User: The target is HEPN domain-containing protein.

Target sequence: MFDPSDFLDLARELGKNNEARIRTAVGRAYYASFLAIRNSMAIEEKTPEVHRTVLSMLYKKNAVIANKLHYLRRQRNIADYDTKLAMGADDADKAVKLAEEITEWRG

Starting minibinder: QMPRVVELPKGWLLVLDSRGLHLVNVDDPTQEIIWLTPENAPRYEREMRERYGIDLAKAIAEVLQ

This is the structural model for those sequences.
Amino acid sequence: MFDPSDFLDLARELGKNNEARIRTAVGRAYYASFLAIRNSMAIEEKTPEVHRTVLSMLYKKNAVIANKLHYLRRQRNIADYDTKLAMGADDADKAVKLAEEITEWRG
Amino acid sequence: QMPRVVELPKGWLLVLDSRGLHLVNVDDPTQEIIWLTPENAPRYEREMRERYGIDLAKAIAEVLQ
């Protein structure tokens, strides 16, 4: 069984010596967090809308953690699509820290 | 305590938690969290009405009851 924390481990290991690695680490931090929360809620929706579903339900349970997941979702969107905004090592570090906080909450 | 949430059209949620009142959009991953204050609320009430047809002032009253 795949453990979402393995994505977080990868985000920590990717090194921050080039922007492609930084952007990949941000993406893996988001997916580690999203999958951990999705699994804790037993959500089995199979559509792309599952990201909004998980976030919306999380806001009703813990808005502090939900805001962290929202921030990570926004950062992952930048990492995947925004070629004009630079991302640096601090962005990867913050993403990993937030993912640690989110995955520890579920319990 | 549990956050209080008012669901609004077009993916918007109005959220009240221990840190304060804010708007989020769960359908738009590029939209920043908007922290509402007495000073900026009239601007966002106007923008939400003009862009989305949302009566934010009514939603704020509901969430604060």
């Amino acid at each position: 069984m795949f453990d979402p924390s393995d994505f977080l481990d990868l985000a920590r290991e990717l090194g921050k010596n080039n922007e492609a690695r930084i952007r990949t680490a941000v993406g893996r931090a988001y997916y580690a967090s999203f999958l951990a929360i999705r699994n804790s809620m037993a959500i089995e929706e199979k559509t792309p809308e599952v990201h909004r579903t998980v976030l919306s339900m999380l806001y009703k349970k813990n808005a502090v953690i939900a805001n962290k997941l929202h921030y990570l979702r926004r950062q992952r969107n930048i990492a995947d699509y925004d070629t004009k905004l630079a991302m640096g090592a601090d962005d990867a570090d913050k993403a990993v820290k937030l993912a640690e906080e989110i995955t520890e909450w579920r319990g | 305590q549990m956050p209080r949430v008012v669901e609004l059209p077009k993916g918007w949620l109005l959220v009240l938690d221990s840190r304060g009142l804010h708007l989020v959009n769960v359908d738009d991953p590029t939209q920043e969290i908007i922290w509402l204050t007495p000073e900026n609320a009239p601007r966002y009430e106007r923008e939400m009405r003009e862009r989305y047809g949302i009566d934010l002032a009514k939603a704020i009253a509901e969430v604060l009851q």

Reply: All structures and outcomes here are computed predictions, not measurements, and real binding may differ.

User: Binder loop residue Gln31 makes a backbone hydrogen bond to target His70, while Pro42, in the binder's first helix, has no steady contact. Does Q31E/P42E enhance binding?

Reply: No, predicted binding is essentially unaltered, so the starting sequence remains the working design. Glu31 only grazes target His70 and Arg74, and Glu42 makes no lasting contact. The lost hydrogen bond appears dispensable.

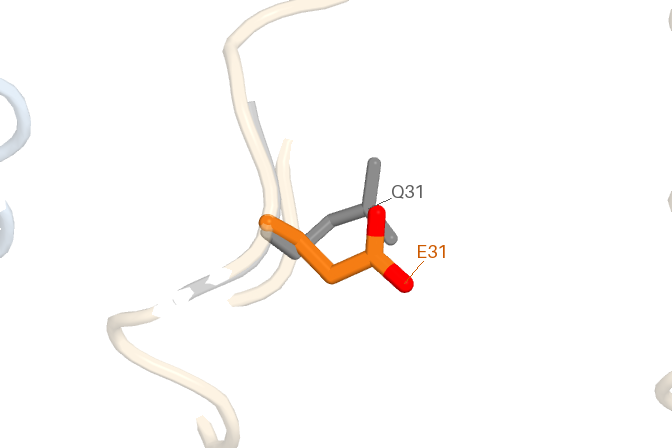
Q31E, with the old side chain gray and the new one orange; target residues, blue in close-ups, are too distant to appear here. In every panel, a dashed line is a polar contact in that particular model; the text goes by what most predictions agree on, which may be fewer bonds.

User: Binder loop residue Thr30 hydrogen-bonds through its backbone to target Arg74, and Val63, in the binder's second helix, has no stable contact. Should I expect T30S/V63I to leave binding intact, or change it?

Reply: Expect it to stay intact, and the working design is unchanged. Ser30 just brushes target Arg74, and Ile63 stays out of the interface, suggesting that this backbone bond also matters little.

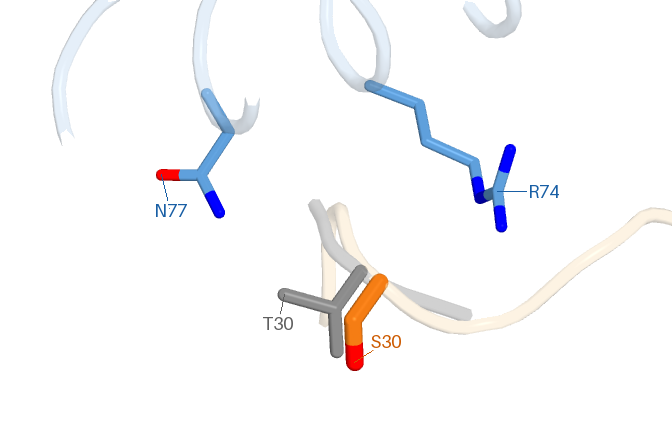
T30S beside target Arg74 and Asn77.

User: Leu13, on the binder's second strand, rests against target Tyr59. Binder loop residue Val26 nestles among target Arg52, Leu55, Ser56 and Tyr59, with a backbone hydrogen bond to Arg73. Does L13G/V26A undermine the working design?

Reply: Yes, it severely undermines predicted binding and is dropped. No reliable bound arrangement emerges, so the new contacts are unknown. Both mutations remove nonpolar bulk around target Tyr59, which probably costs packing, though their effects cannot be separated.

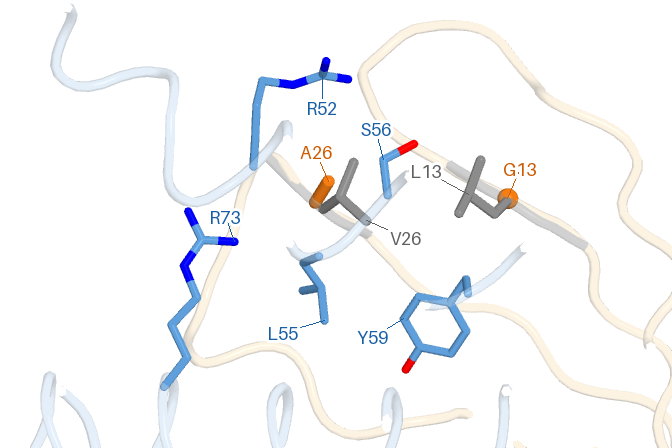
L13G/V26A laid onto the earlier pose, with target Arg52, Leu55, Ser56, Tyr59 and Arg73.

User: Val5, on the binder's first strand, touches target Lys60, and binder loop residue Asp27 forms a salt bridge with target Arg52. Does V5T/D27L make a better or a worse binder?

Reply: A much worse one in the prediction. Thr5 scarcely reaches target Tyr59 and Lys60, while Leu27 meets target Arg52 but cannot pair with its charge. Binder Arg19 also loses its hydrogen bond to target Ala63, and binder Val26 its contact with target Tyr59. The missing salt bridge and a more polar position 5 may both contribute.

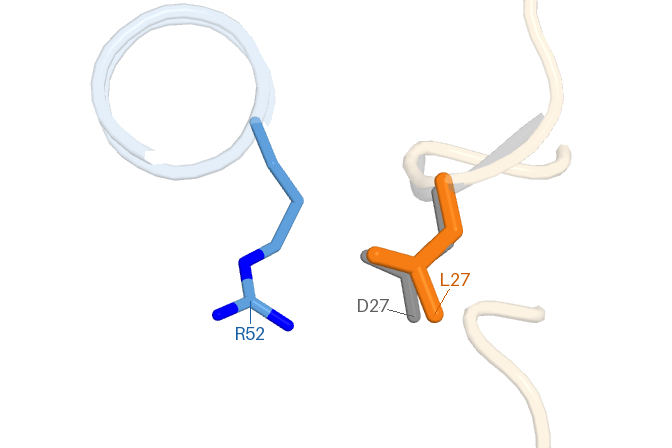
D27L next to target Arg52.

User: Binder Leu13 contacts target Tyr59, and binder loop residue Ile33 lies against target Asn67 and His70. Would L13I/I33T be a step backward?

Reply: Yes, modelled binding worsens sharply. Ile13 still meets target Tyr59, but Thr33 hardly reaches target His70. Binder Pro3 and Val5 also lose target Lys60, and Pro3 loses target Lys61. Either polarity at 33 or altered branching at 13 could be shifting how the binder sits.

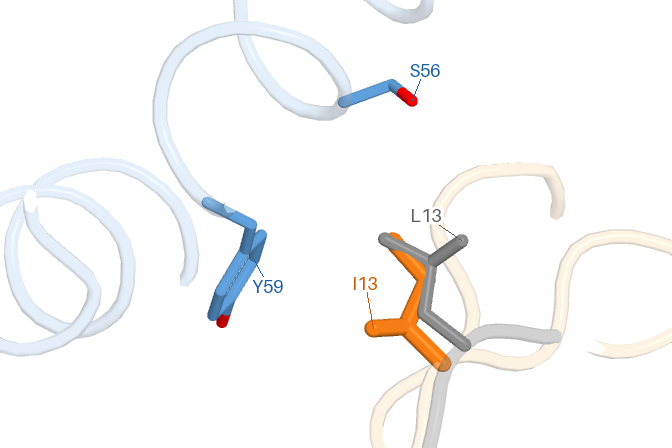
L13I with target Ser56 and Tyr59.

User: Val24, on the binder's third strand, touches target Tyr59 and His70, while Glu50, in its first helix, has no steady partner. Can the V24A/E50A variant out-bind the working design?

Reply: Yes, it is predicted to, and it becomes the working design. Ala24 keeps target Tyr59 but gives up His70. Binder Asn25 gains a backbone hydrogen bond to that histidine, and binder His22 now presses against target Asn67. A smaller side chain may let the strand settle closer, although Ala50, still without a contact, could help indirectly.

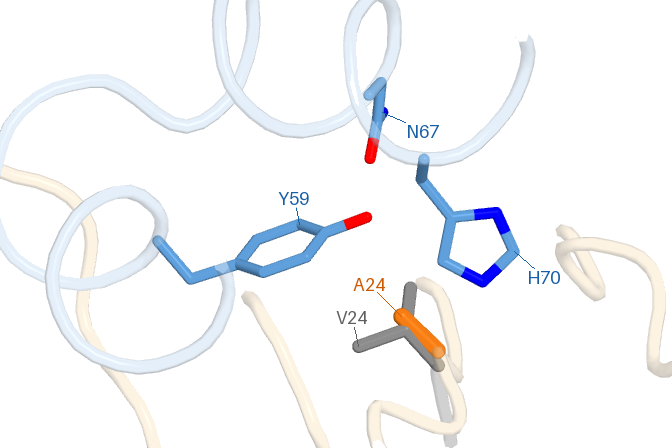
V24A among target Tyr59, Asn67 and His70.

User: Binder Val26 sits among target Arg52, Leu55, Ser56 and Tyr59, and binder loop residue Pro29 touches target Asn77. Is binding enhanced by V26D/P29W?

Reply: No, computed binding is greatly diminished, and the binder cannot be placed with confidence. Burying a charge in the valine's snug site is probably costly, and tryptophan may disturb a loop that proline held in shape.

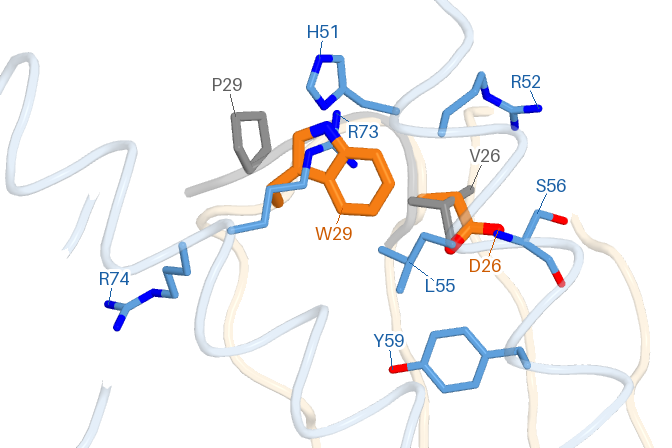
V26D/P29W overlaid on the earlier pose, near target residues including Arg52, Leu55, Tyr59 and Arg74.

User: Binder Ile33 contacts target Asn67 and His70, and Ala41, in the binder's first helix, makes no regular contact. Should I expect I33V/A41V to preserve binding, or change it?

Reply: Expect a change for the better, and both mutations join the working design. Val33 keeps only target His70, and Val41 has no steady contact. The contacts do not explain the gain, and neither mutation can be credited alone.

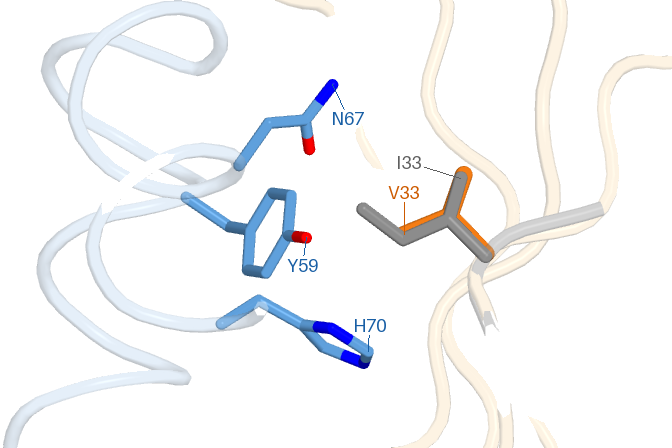
I33V with target Tyr59, Asn67 and His70.

User: Met2, in the binder's opening loop, skims target Lys60 and Lys61, and binder Val5 leans on that same Lys60. Does M2W/V5I undermine what the working design does well?

Reply: Yes, it undermines predicted binding and is not kept. Trp2 finds no stable partner. Ile5 reaches both target Tyr59 and Lys60, but binder Pro3 loses target Lys61 and binder Asp17 loses target Ala63. The extra bulk may nudge this edge of the binder out of place.

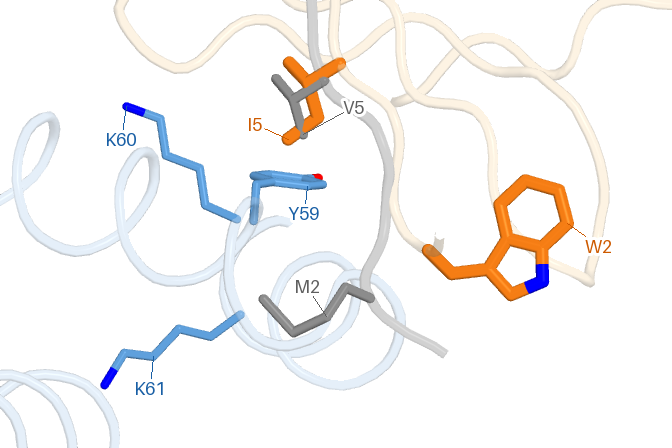
M2W/V5I near target Tyr59, Lys60 and Lys61.

User: Binder loop residue Pro3 lies across target Lys60, Lys61, Asn62 and Ala63, and binder Ala24 touches target Tyr59. Is the P3F/A24M variant a better or a worse binder?

Reply: A far worse binder by prediction, with no dependable bound structure. Methionine may crowd a site where alanine and valine both fit, while phenylalanine gives up proline's compact, rigid shape. Either could be responsible.

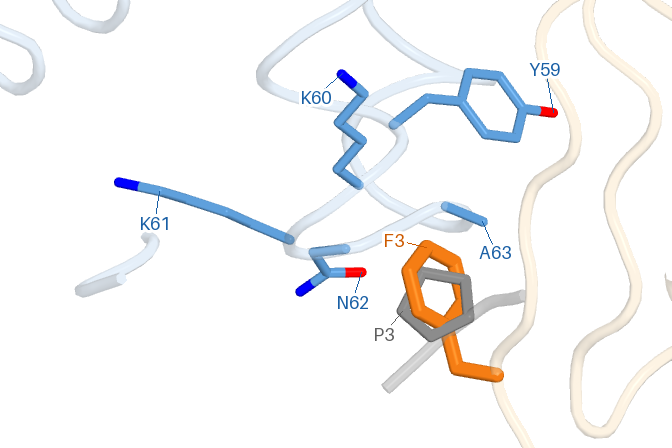
P3F beside target residues Tyr59 through Ala63.

User: Asp17, on the binder's second strand, touches target Ala63. Binder loop residue Arg19 hydrogen-bonds to that alanine's backbone and contacts target Val64. Would D17Q/R19Y be a step backward?

Reply: Yes, predicted binding worsens. Gln17 only brushes target Ala63, Val64 and Asn67, and Tyr19 keeps target Val64 without the hydrogen bond. Binder His22 gains contact with target Tyr59, but this apparently does not make up for those losses.

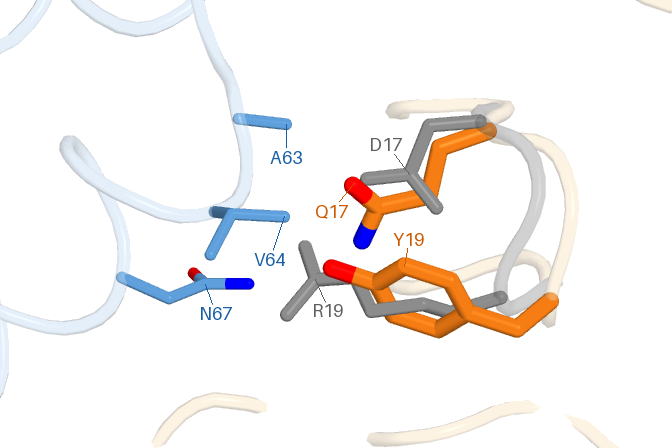
D17Q/R19Y with target Ala63, Val64 and Asn67.

User: Binder Asp17 rests on target Ala63, and binder Asp27 pairs with target Arg52. Can D17M/D27T out-bind the working design?

Reply: No, it falls far short in the prediction. Met17 covers target Ala63 and Val64, and binder His22 gains target Tyr59, but binder Arg19 loses both its contacts. Thr27 only grazes target Arg52 and Arg73. Methionine may displace the binder's arginine, and the salt bridge is gone, as it is in the variant carrying D27L.

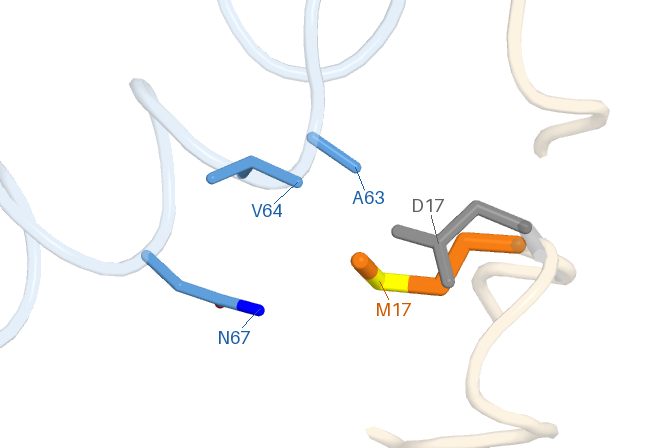
D17M facing target Ala63, Val64 and Asn67.

User: Binder Thr30 now lightly touches target Arg74 and Asn77, while binder loop residue Glu32 lies against that arginine in a salt bridge. Does T30S/E32P enhance binding?

Reply: No, modelled binding is essentially unaltered, and the working design stays. Ser30 skims target Arg74, Pro32 rests against it, and binder Pro29 gains a backbone hydrogen bond to it. That bond may offset the lost salt bridge, or the bridge may contribute little.

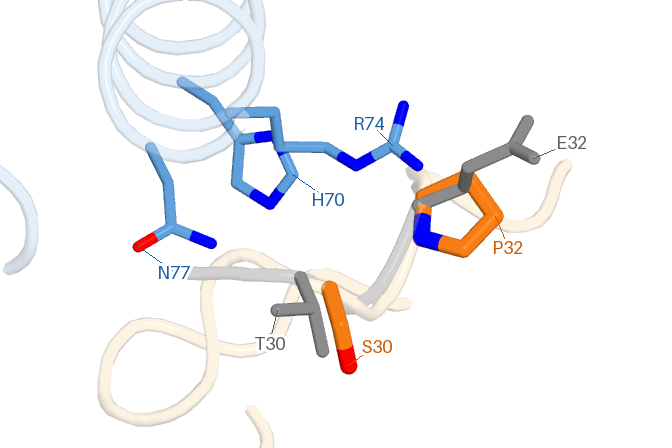
T30S/E32P near target His70, Arg74 and Asn77.

User: Binder Pro3 spans target Lys60 through Ala63, and binder Glu32 pairs with target Arg74. Should I expect P3E/E32M to leave binding intact, or change it?

Reply: Expect a large change for the worse, with no trustworthy placement of the binder. Since Glu32 is replaceable in T30S/E32P, suspicion falls on losing Pro3, whose shape may matter more than offering the target's lysines an opposite charge. Harm from Met32 cannot be excluded.

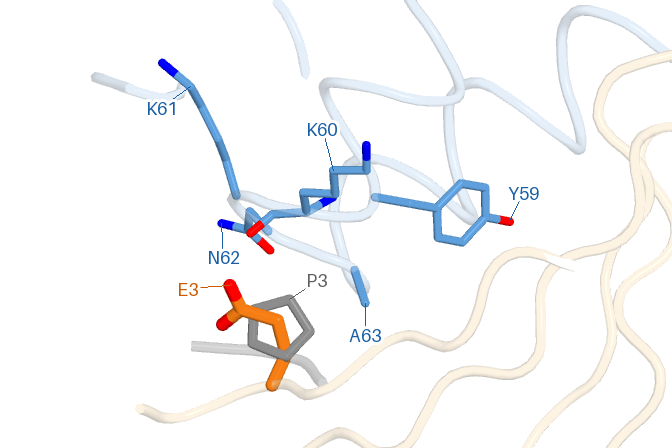
P3E superimposed on the earlier pose, with target Tyr59 through Ala63.

User: Glu7, on the binder's first strand, forms a salt bridge with target Lys60, and binder Arg19 engages target Val64 and the Ala63 backbone. Does E7D/R19K undermine the working design?

Reply: Yes, it undermines computed binding despite preserving both charges. Asp7 keeps the salt bridge, and Lys19 touches target Val64 but loses the hydrogen bond. Arginine's reach and hydrogen-bonding geometry probably matter, though the shorter acid could also play a part.

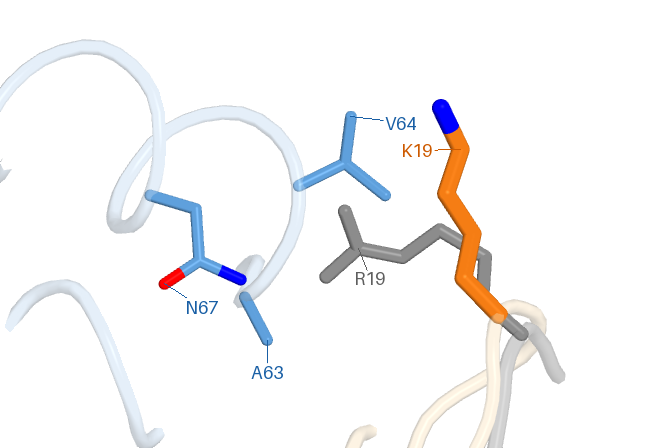
R19K beside target Ala63, Val64 and Asn67.

User: Binder Thr30 grazes target Arg74 and Asn77, and binder Val33 contacts target His70. Does T30Y/V33I give a better or a worse binder?

Reply: Neither; predicted binding stays comparable, and the variant is not adopted. Tyr30 lies against target Asn77 and Ile78 and hydrogen-bonds to the Asn77 backbone, while Ile33 touches target Asn67 and His70. The added contacts may be worth little, or the two mutations may offset each other.

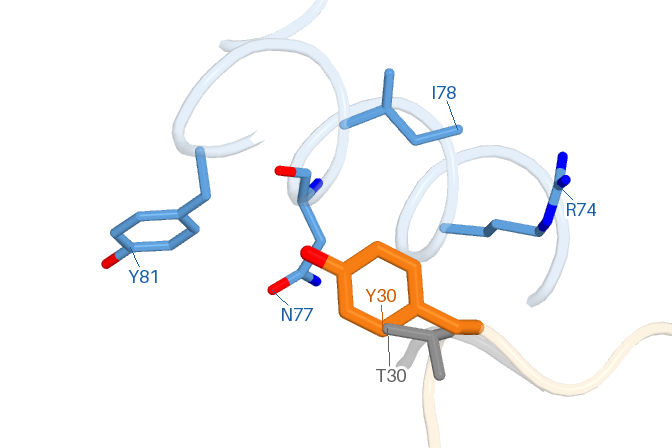
T30Y with target Arg74, Asn77, Ile78 and Tyr81.

User: Which design comes out best overall?

Reply: The one carrying V24A/I33V/A41V/E50A. It is predicted to bind far better than the start, with a confidently modelled interface.

Final sequence: QMPRVVELPKGWLLVLDSRGLHLANVDDPTQEVIWLTPENVPRYEREMRARYGIDLAKAIAEVLQ

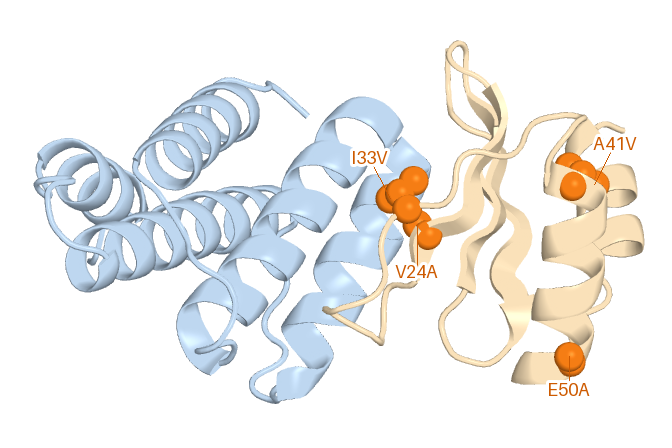
The final complex, with the target pale blue, the binder pale orange and the side chains changed by V24A/I33V/A41V/E50A as orange spheres.

User: What does this target want from a binder?

Reply: The predictions favor closely fitting nonpolar side chains around target Tyr59, supplied by binder Leu13, Val15, Val26 and a small Ala24, with valine or isoleucine at 33 against target His70. Around that core, they favor binder Pro3 across target Lys60 through Ala63, binder Val5 and Glu7 at target Lys60, binder Asp17 and Arg19 at target Ala63, and binder Asp27 paired with target Arg52. Binder positions 30 to 32 look more permissive.

Because the mutations come in pairs, these individual preferences are inferences. The predictions argue against stripping or charging the nonpolar core, adding bulk at 5 or 24, making 33 polar, or replacing Pro3, Arg19 or Asp27. They favor keeping the existing fit over gaining a new contact at its expense.